Nanobody design against a Micrococcales N-acetyltransferase domain-containing protein

Target sequence: MIEREDQLIGDVMLRIEDGWAQAEVAEQGRGVQAELGWTLDPAHQGRGYATEALRAVIGACFTQLGLRRVHAGCFAANEPSWRVMERLGMRREEHSRKTGLHRSGEWMDGMNYGLLAEEWRG

Starting nanobody, numbered sequentially rather than by an antibody scheme: EVQLVESGGGVVQPGGSLRLSCAASGSTFNILNMAWYRQAPGKQRELVALITRAGFRVSADSVKGRFTISRVNAKDTVYLQMNSLRPEDTALYYCYMLQRVDDETRHYWGQGTLVTVSS

Structure prediction before any mutation:
């Protein structure tokens, strides 16, 4: 939930996840990464609010929680969303073909972005 | 140097409410992010909520709609209003603040205040 001066601006979700690990080392992969998600009130879009909030959350993930990686996805057609991820220094790791069912009934492409702790500059 | 003091923890029944507070003292200029973290026994520390200096709020999915973070910049104080408490919210809650000093970032933690949700 993103709020500014007592107004609801949007919402940021943080979900801690296990990494993909082979069975022999599964314990070392528990709780080492996070998926990020956000929504922004249409009245506040385009003002950098999502970028500021996500930067704070990514900082918490790497510096206070000791996570190794964060990632986030969106529809490929959602340019505002993936531009936020690029401004945060995240790398596009996947462009998947027609993997997401949009509310319009159409299957659309997806994008997934990632960032490693050693790549983050603050 | 900054010291953080939490208060407001305690024992409460499921469905109840608590308000945590945390005040910074000492050299408290340029306090940026303020946050609440929690850690239950045997579990990893997790971010509960964070608020930037400008007042942008972030919440963990697990507390969305139930907990509200707020701050009073003039007092260098952060609050966590916890409503509709559940047994899984039982944890030691830590206040955290970020400070910028001469291009250095400093991280401060409180000692923690215990919240127990049980019948």
């Amino acid at each position: 939930m993103i709020e500014r001066e007592d107004q609801l601006i949007g919402d940021v979700m943080l979900r801690i996840e296990d990494g993909w690990a082979q069975a022999e080392v599964a314990e070392q992969g528990r709780g080492v990464q996070a998926e990020l998600g956000w929504t922004l009130d249409p009245a506040h879009q385009g003002r950098g609010y999502a970028t500021e909030a996500l930067r704070a959350v990514i900082g918490a993930c790497f510096t206070q929680l000791g996570l190794r990686r964060v990632h986030a996805g969106c529809f490929a057609a959602n340019e505002p969303s993936w531009r936020v991820m690029e401004r945060l220094g995240m790398r596009r790791e996947e462009h998947s073909r027609k993997t997401g069912l949009h509310r319009s009934g159409e299957w659309m492409d997806g994008m997934n972005y990632g960032l490693l702790a050693e790549e983050w500059r603050g | 140097e900054v010291q953080l003091v939490e208060s407001g923890g305690g024992v409460v029944q499921p469905g109840g409410s608590l308000r945590l507070s945390c005040a910074a003292s000492g050299s408290t200029f340029n306090i940026l992010n303020m946050a609440w973290y929690r850690q239950a026994p045997g579990k990893q520390r997790e971010l509960v909520a964070l608020i930037t200096r400008a007042g942008f709020r972030v919440s963990a999915d697990s507390v969305k709609g139930r907990f509200t973070i707020s701050r009073v910049n003039a007092k260098d104080t952060v609050y966590l209003q916890m409503n509709s408490l559940r047994p899984e919210d039982t944890a030691l809650y830590y206040c955290y603040m970020l400070q910028r000093v001469d291009d250095e970032t400093r991280h401060y933690w409180g000692q923690g205040t215990l919240v127990t949700v049980s019948s």

Nothing here has been assayed, and every structure and effect on binding is a model's prediction.

Step 1 makes L50→R and V58→Y in the binder's CDR2, and predicted binding falls far below that of the parent (the best design so far, here the starting one). In the parent, L50 rests on A56 of a target helix, and V58 sits against the target's V12 and V57. The variant cannot be placed reliably. These small nonpolar target residues probably accommodate a long charged side chain or a bulky ring poorly, though the two effects cannot be separated.

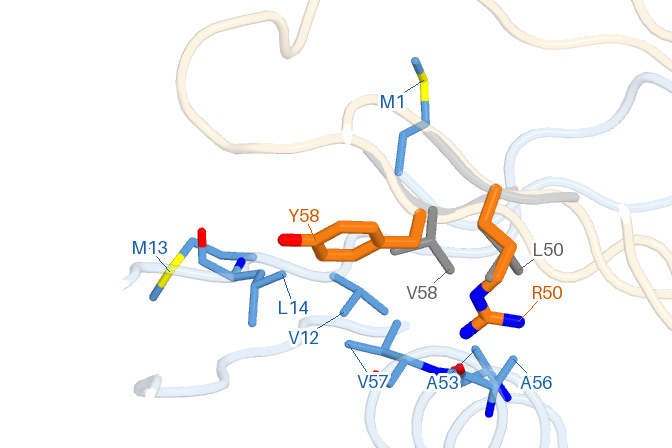
L50→R and V58→Y on the parent's pose near target V12, A56 and V57, with old side chains gray, new ones orange and target residues blue. The close-ups each come from a single predicted structure, whose polar contacts are dashed; the text goes by what most predictions agree on, which may be fewer bonds.

Step 2 tries L50→G, F56→L and Y96→N, and modelled binding drops steeply. Glycine removes the side chain that covers target A56. Leucine replaces a ring that touches target R4, I9, Y49 and E52, while asparagine may be too short to keep the hydrogen bond from Y96, in CDR3, to target Q64. No dependable pose emerges, perhaps because several contacts are trimmed together.

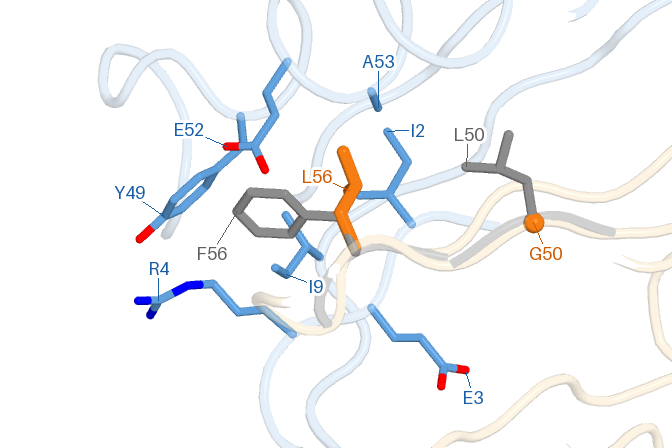
F56→L and L50→G laid onto the parent's pose, with target R4, I9, Y49 and E52.

In step 3, with F56→R, R57→M and Y96→H, computed affinity declines sharply. The parent's R57 forms a salt bridge and a backbone hydrogen bond with target E3, and methionine cannot supply the charge. Arginine at 56 brings a charge near the target's own R4, and histidine shortens the reach toward target Q64. The pose is too uncertain to show which matters.

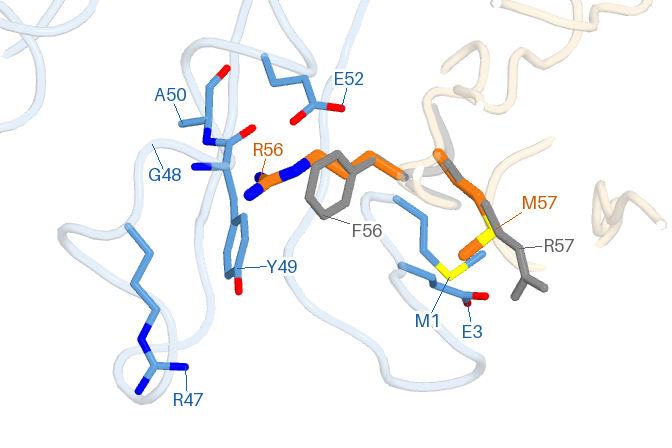
F56→R and R57→M laid onto the parent's pose, with target E3, Y49 and E52.

Step 4 sets R57→N against the parent, and the prediction is much worse. Asparagine is short and neutral, so it cannot keep the salt bridge to target E3, and the model finds no convincing placement. This parent's pose may depend on that bridge or on a long side chain at 57.

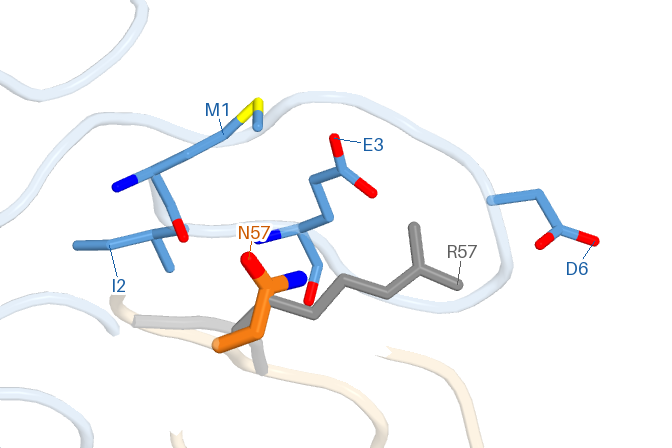
R57→N laid onto the parent's pose, with target M1, I2, E3 and D6.

In step 5, the binder carrying L50→Y, T52→W and R57→H shows a large loss of predicted affinity. Rings replace the leucine over target A56, the threonine that hydrogen-bonds to target E52, and the arginine paired with target E3. The complex is no longer modelled with confidence. Crowding against the helix is a plausible cause, along with the loss of polar partners.

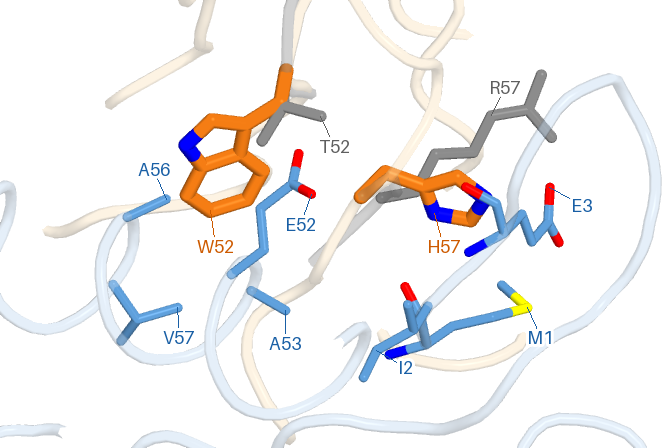
T52→W and R57→H laid onto the parent's pose, with target E3, E52, A53 and A56.

Step 6, N33→V with T52→Q, presumably leaves the binder far inferior to the parent. N33, in CDR1, only grazes target A56, whereas T52 hydrogen-bonds to target E52. Glutamine can also donate a hydrogen bond, but its extra length may put the donor in the wrong place. Without a trustworthy pose, the change at 33 cannot be excluded as a cause.

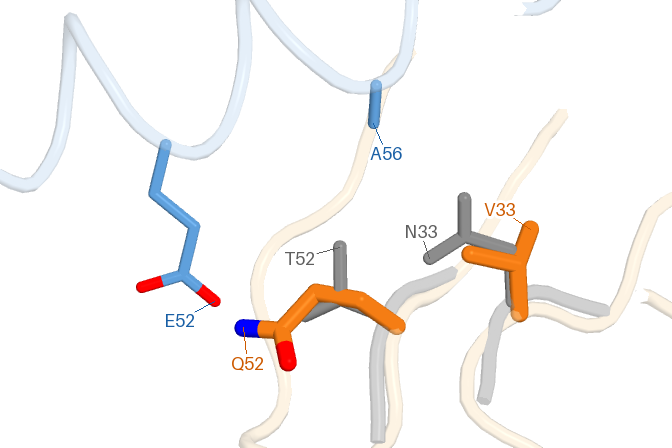
T52→Q and N33→V laid onto the parent's pose, with target E52 and A56.

Step 7 tries F56→M, and modelled binding rises greatly. Methionine keeps the ring's contacts with target R4, Y49 and E52 and gives up the one with I9, so the contacts alone do not explain the gain. A flexible, unbranched, nonpolar chain may settle beside the helix more easily than a rigid ring. This variant becomes the parent.

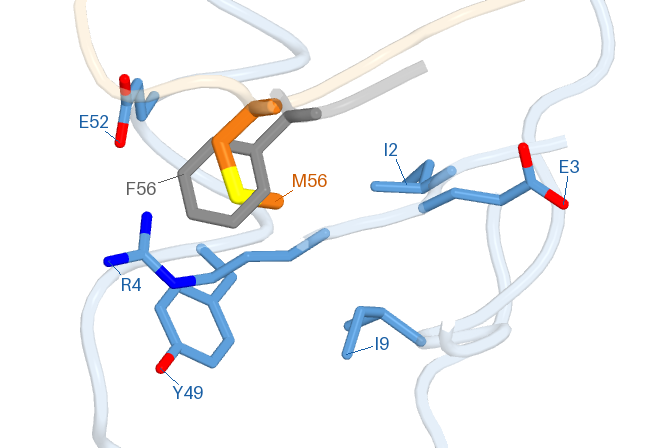
F56→M among target R4, I9, Y49 and E52.

In step 8, with A54→S and G55→N in CDR2, computed affinity improves. A54 only brushes target E52, but S54 hydrogen-bonds to it through both side chain and backbone and also leans on target Y49. A small hydroxyl is a natural partner for that carboxylate. N55 touches target D6, where glycine only skimmed E3 and R4, and the binder's framework R45 regains its hydrogen bond to the backbone of target Q64. Both changes carry forward, with the credit undivided.

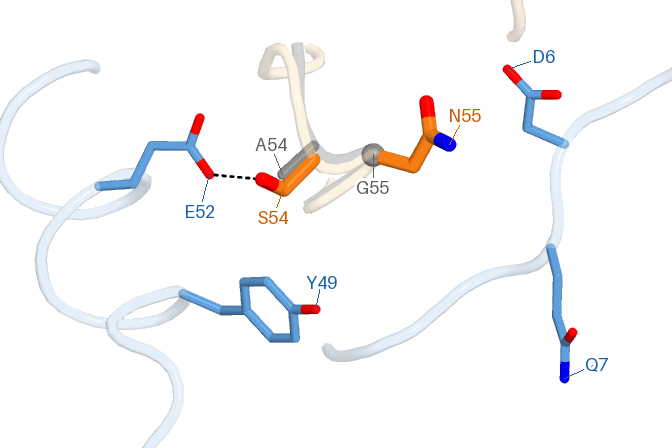
A54→S and G55→N, with the old binder laid onto the new pose near target D6, Y49 and E52.

Step 9 compares N33→S, S54→Y and S59→P with the parent, and the prediction is far worse. The parent's S59 pairs backbone to backbone with V12 and L14 of a target strand. Proline has no amide hydrogen and probably disrupts that pairing. Tyrosine at 54 also puts a large ring where serine meets target E52, while position 33 has little contact to lose. No reliable pose remains.

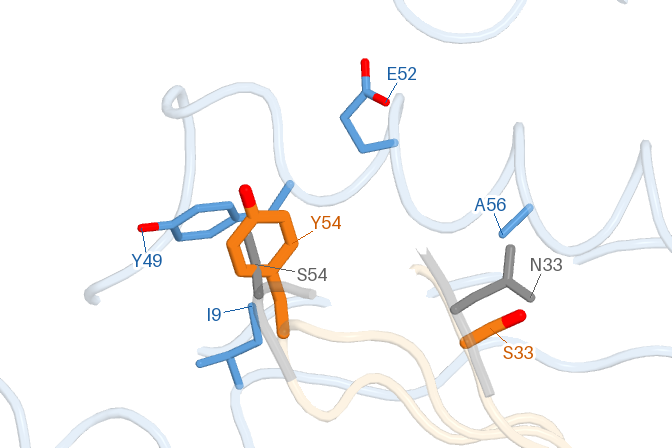
S54→Y and N33→S near target I9, Y49, E52 and A56.

In step 10, the binder with N55→G, L98→D and R100→E shows a gain in predicted affinity. Restoring glycine gives up the contact with target D6, and CDR3 positions 98 and 100 make no lasting contact before or after. The contacts do not account for this result, which might reflect loop shape or overall charge. It does suggest that N55 is dispensable. All three changes enter the parent.

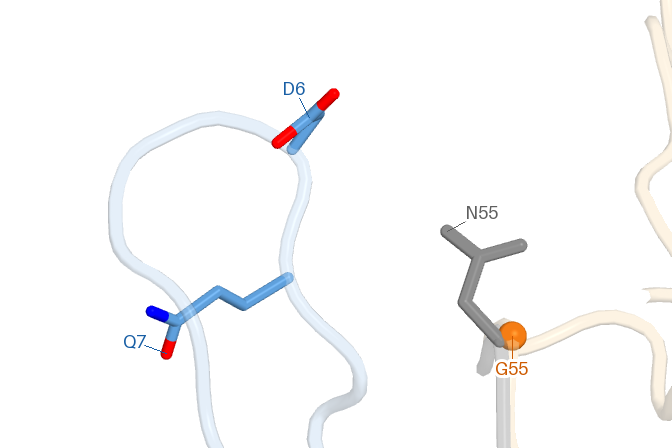
N55→G beside target D6 and Q7.

Step 11 combines L50→K, T52→Y and R57→F, which is expected to make the binder much weaker than the parent. By now T52 nestles against target E52 and A53 as well as hydrogen-bonding to E52, and R57 lies on target L8 with its backbone bonded to V12. The variant has no credible pose. A charge over target A56 and a ring in threonine's tight space are likely problems, though neither is tested alone.

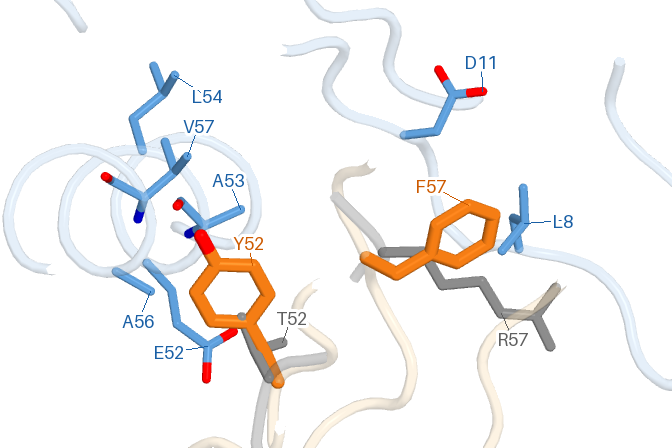
T52→Y and R57→F laid onto the parent's pose, with target L8, E52, A53 and A56.

Step 12 tries V58→F, and modelled binding drops heavily. The ring keeps valine's contacts with target V12 and V57 and adds L14, but the pose shifts. Binder L47, T52 and S54 lose their packing against target L14, A53 and Y49, respectively. Binder M56, R57 and Y96 pick up contacts with target R4, E3 and Q64, evidently without making up the difference. The ring seems too large for the space between strand and helix, which would also fit the tyrosine in step 1.

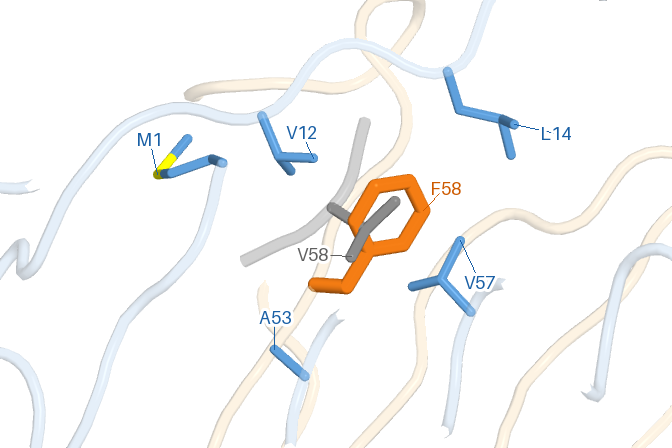
V58→F among target V12, L14, A53 and V57.

In step 13, with F29→S, N33→V and T52→I, computed affinity declines. Position 29, in CDR1, has no stable contact either way, and V33 loses the faint touch on target A56. Isoleucine still meets target E52 but lacks the hydroxyl to bond with it, and no longer touches A53. The pose moves, taking binder S54 off target Y49 and shifting binder M56 from target I9 and G10 to I2 and E52, while binder Y37 gains a hydrogen bond to target Q64. The missing hydroxyl is the likeliest cause, though it is not isolated.

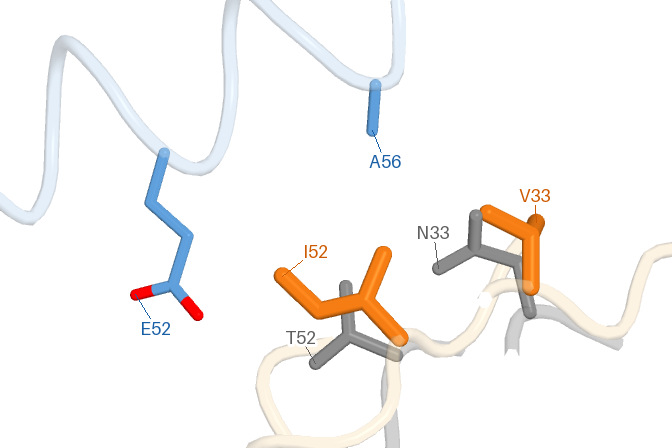
T52→I and N33→V, with the old binder laid onto the new pose near target E52 and A56.

Step 14 sets R57→M and S59→M against the parent, and the prediction is about equivalent. M57 loses the contact with target L8 but keeps its backbone bond to V12, and M59 keeps the backbone bonds to target V12 and L14. These positions appear to work mainly through the main chain. Unlike in step 4, R57 has no salt bridge to lose here, which may explain the tolerance. The parent is kept.

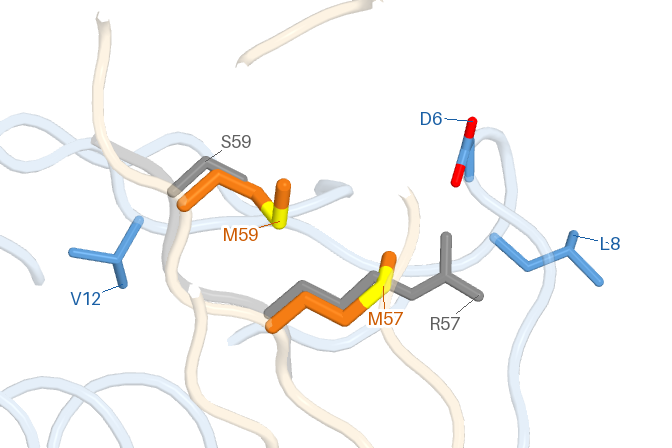
R57→M and S59→M near target D6, L8 and V12.

In step 15, the binder with T52→S and S54→D shows a large loss of predicted affinity. Serine at 52 keeps a hydroxyl yet holds no steady contact, suggesting that threonine's methyl helps seat it against target E52 and A53. D54 still touches target Y49, but trades a hydrogen bond to target E52 for a like charge close to it, which probably repels. Binder M56 also loses contact with target L40.

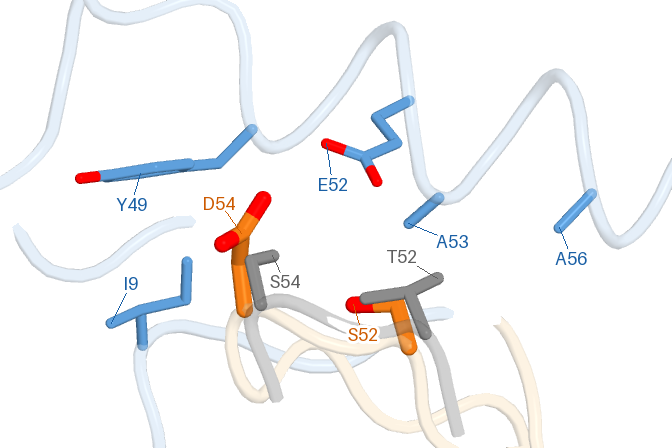
S54→D and T52→S near target Y49, E52 and A53.

Step 16, L50→V with T52→F, presumably makes the binder far inferior to the parent. Valine may fall short of target A56, and phenylalanine removes the hydrogen bond to target E52 while adding bulk beside A53. The model cannot place this variant with any certainty.

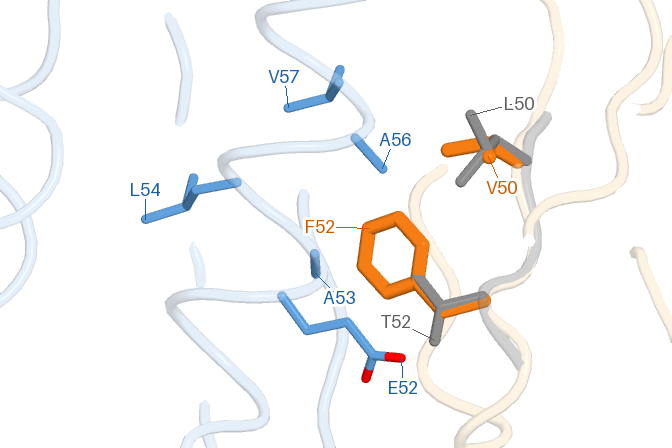
T52→F and L50→V laid onto the parent's pose, with target E52, A53 and A56.

The best design is the one from step 10, which carries A54→S, F56→M, L98→D and R100→E. It has a confidently modelled interface and is predicted to bind far better than the start.

Final sequence: EVQLVESGGGVVQPGGSLRLSCAASGSTFNILNMAWYRQAPGKQRELVALITRSGMRVSADSVKGRFTISRVNAKDTVYLQMNSLRPEDTALYYCYMDQEVDDETRHYWGQGTLVTVSS

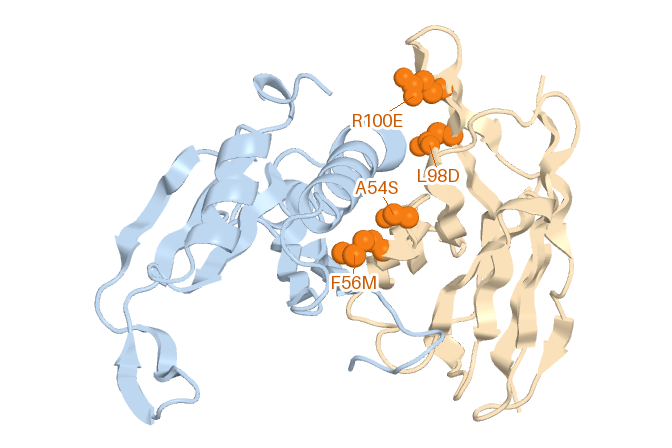
The final complex, with the target pale blue, the binder pale orange and side chains that differ from the start as orange spheres.

The predictions favor a binder whose CDR2 fits closely between the target's helix and strand. Small hydroxyl side chains, T52 and S54, serve target E52 and touch A53 and Y49. Flexible, nonpolar M56 lies among target I9, G10, L40, Y49 and A53, and is the only single change with a large predicted gain. Modest aliphatic residues suit binder positions 50, over target A56, and 58, against target V12 and V57. Every variant that replaces L50 or T52 fares worse, though always with other changes present.

Binder positions 57 and 59 need a backbone free to pair with target V12 and L14, and both accept methionine in the final pose. Around this core, binder D61 meets target M13, L14 and R15, L47 covers target L14, and Q44 bonds to the backbone of target G31. Binder Y37, R45, Y96 and W109 gather around target Q64, although none is tested alone.

The predictions argue most directly against a ring at binder position 58. On the evidence of combined changes, they also disfavor bulk at 52 or 54, a positive charge at 50, a negative charge beside target E52, and proline at 59.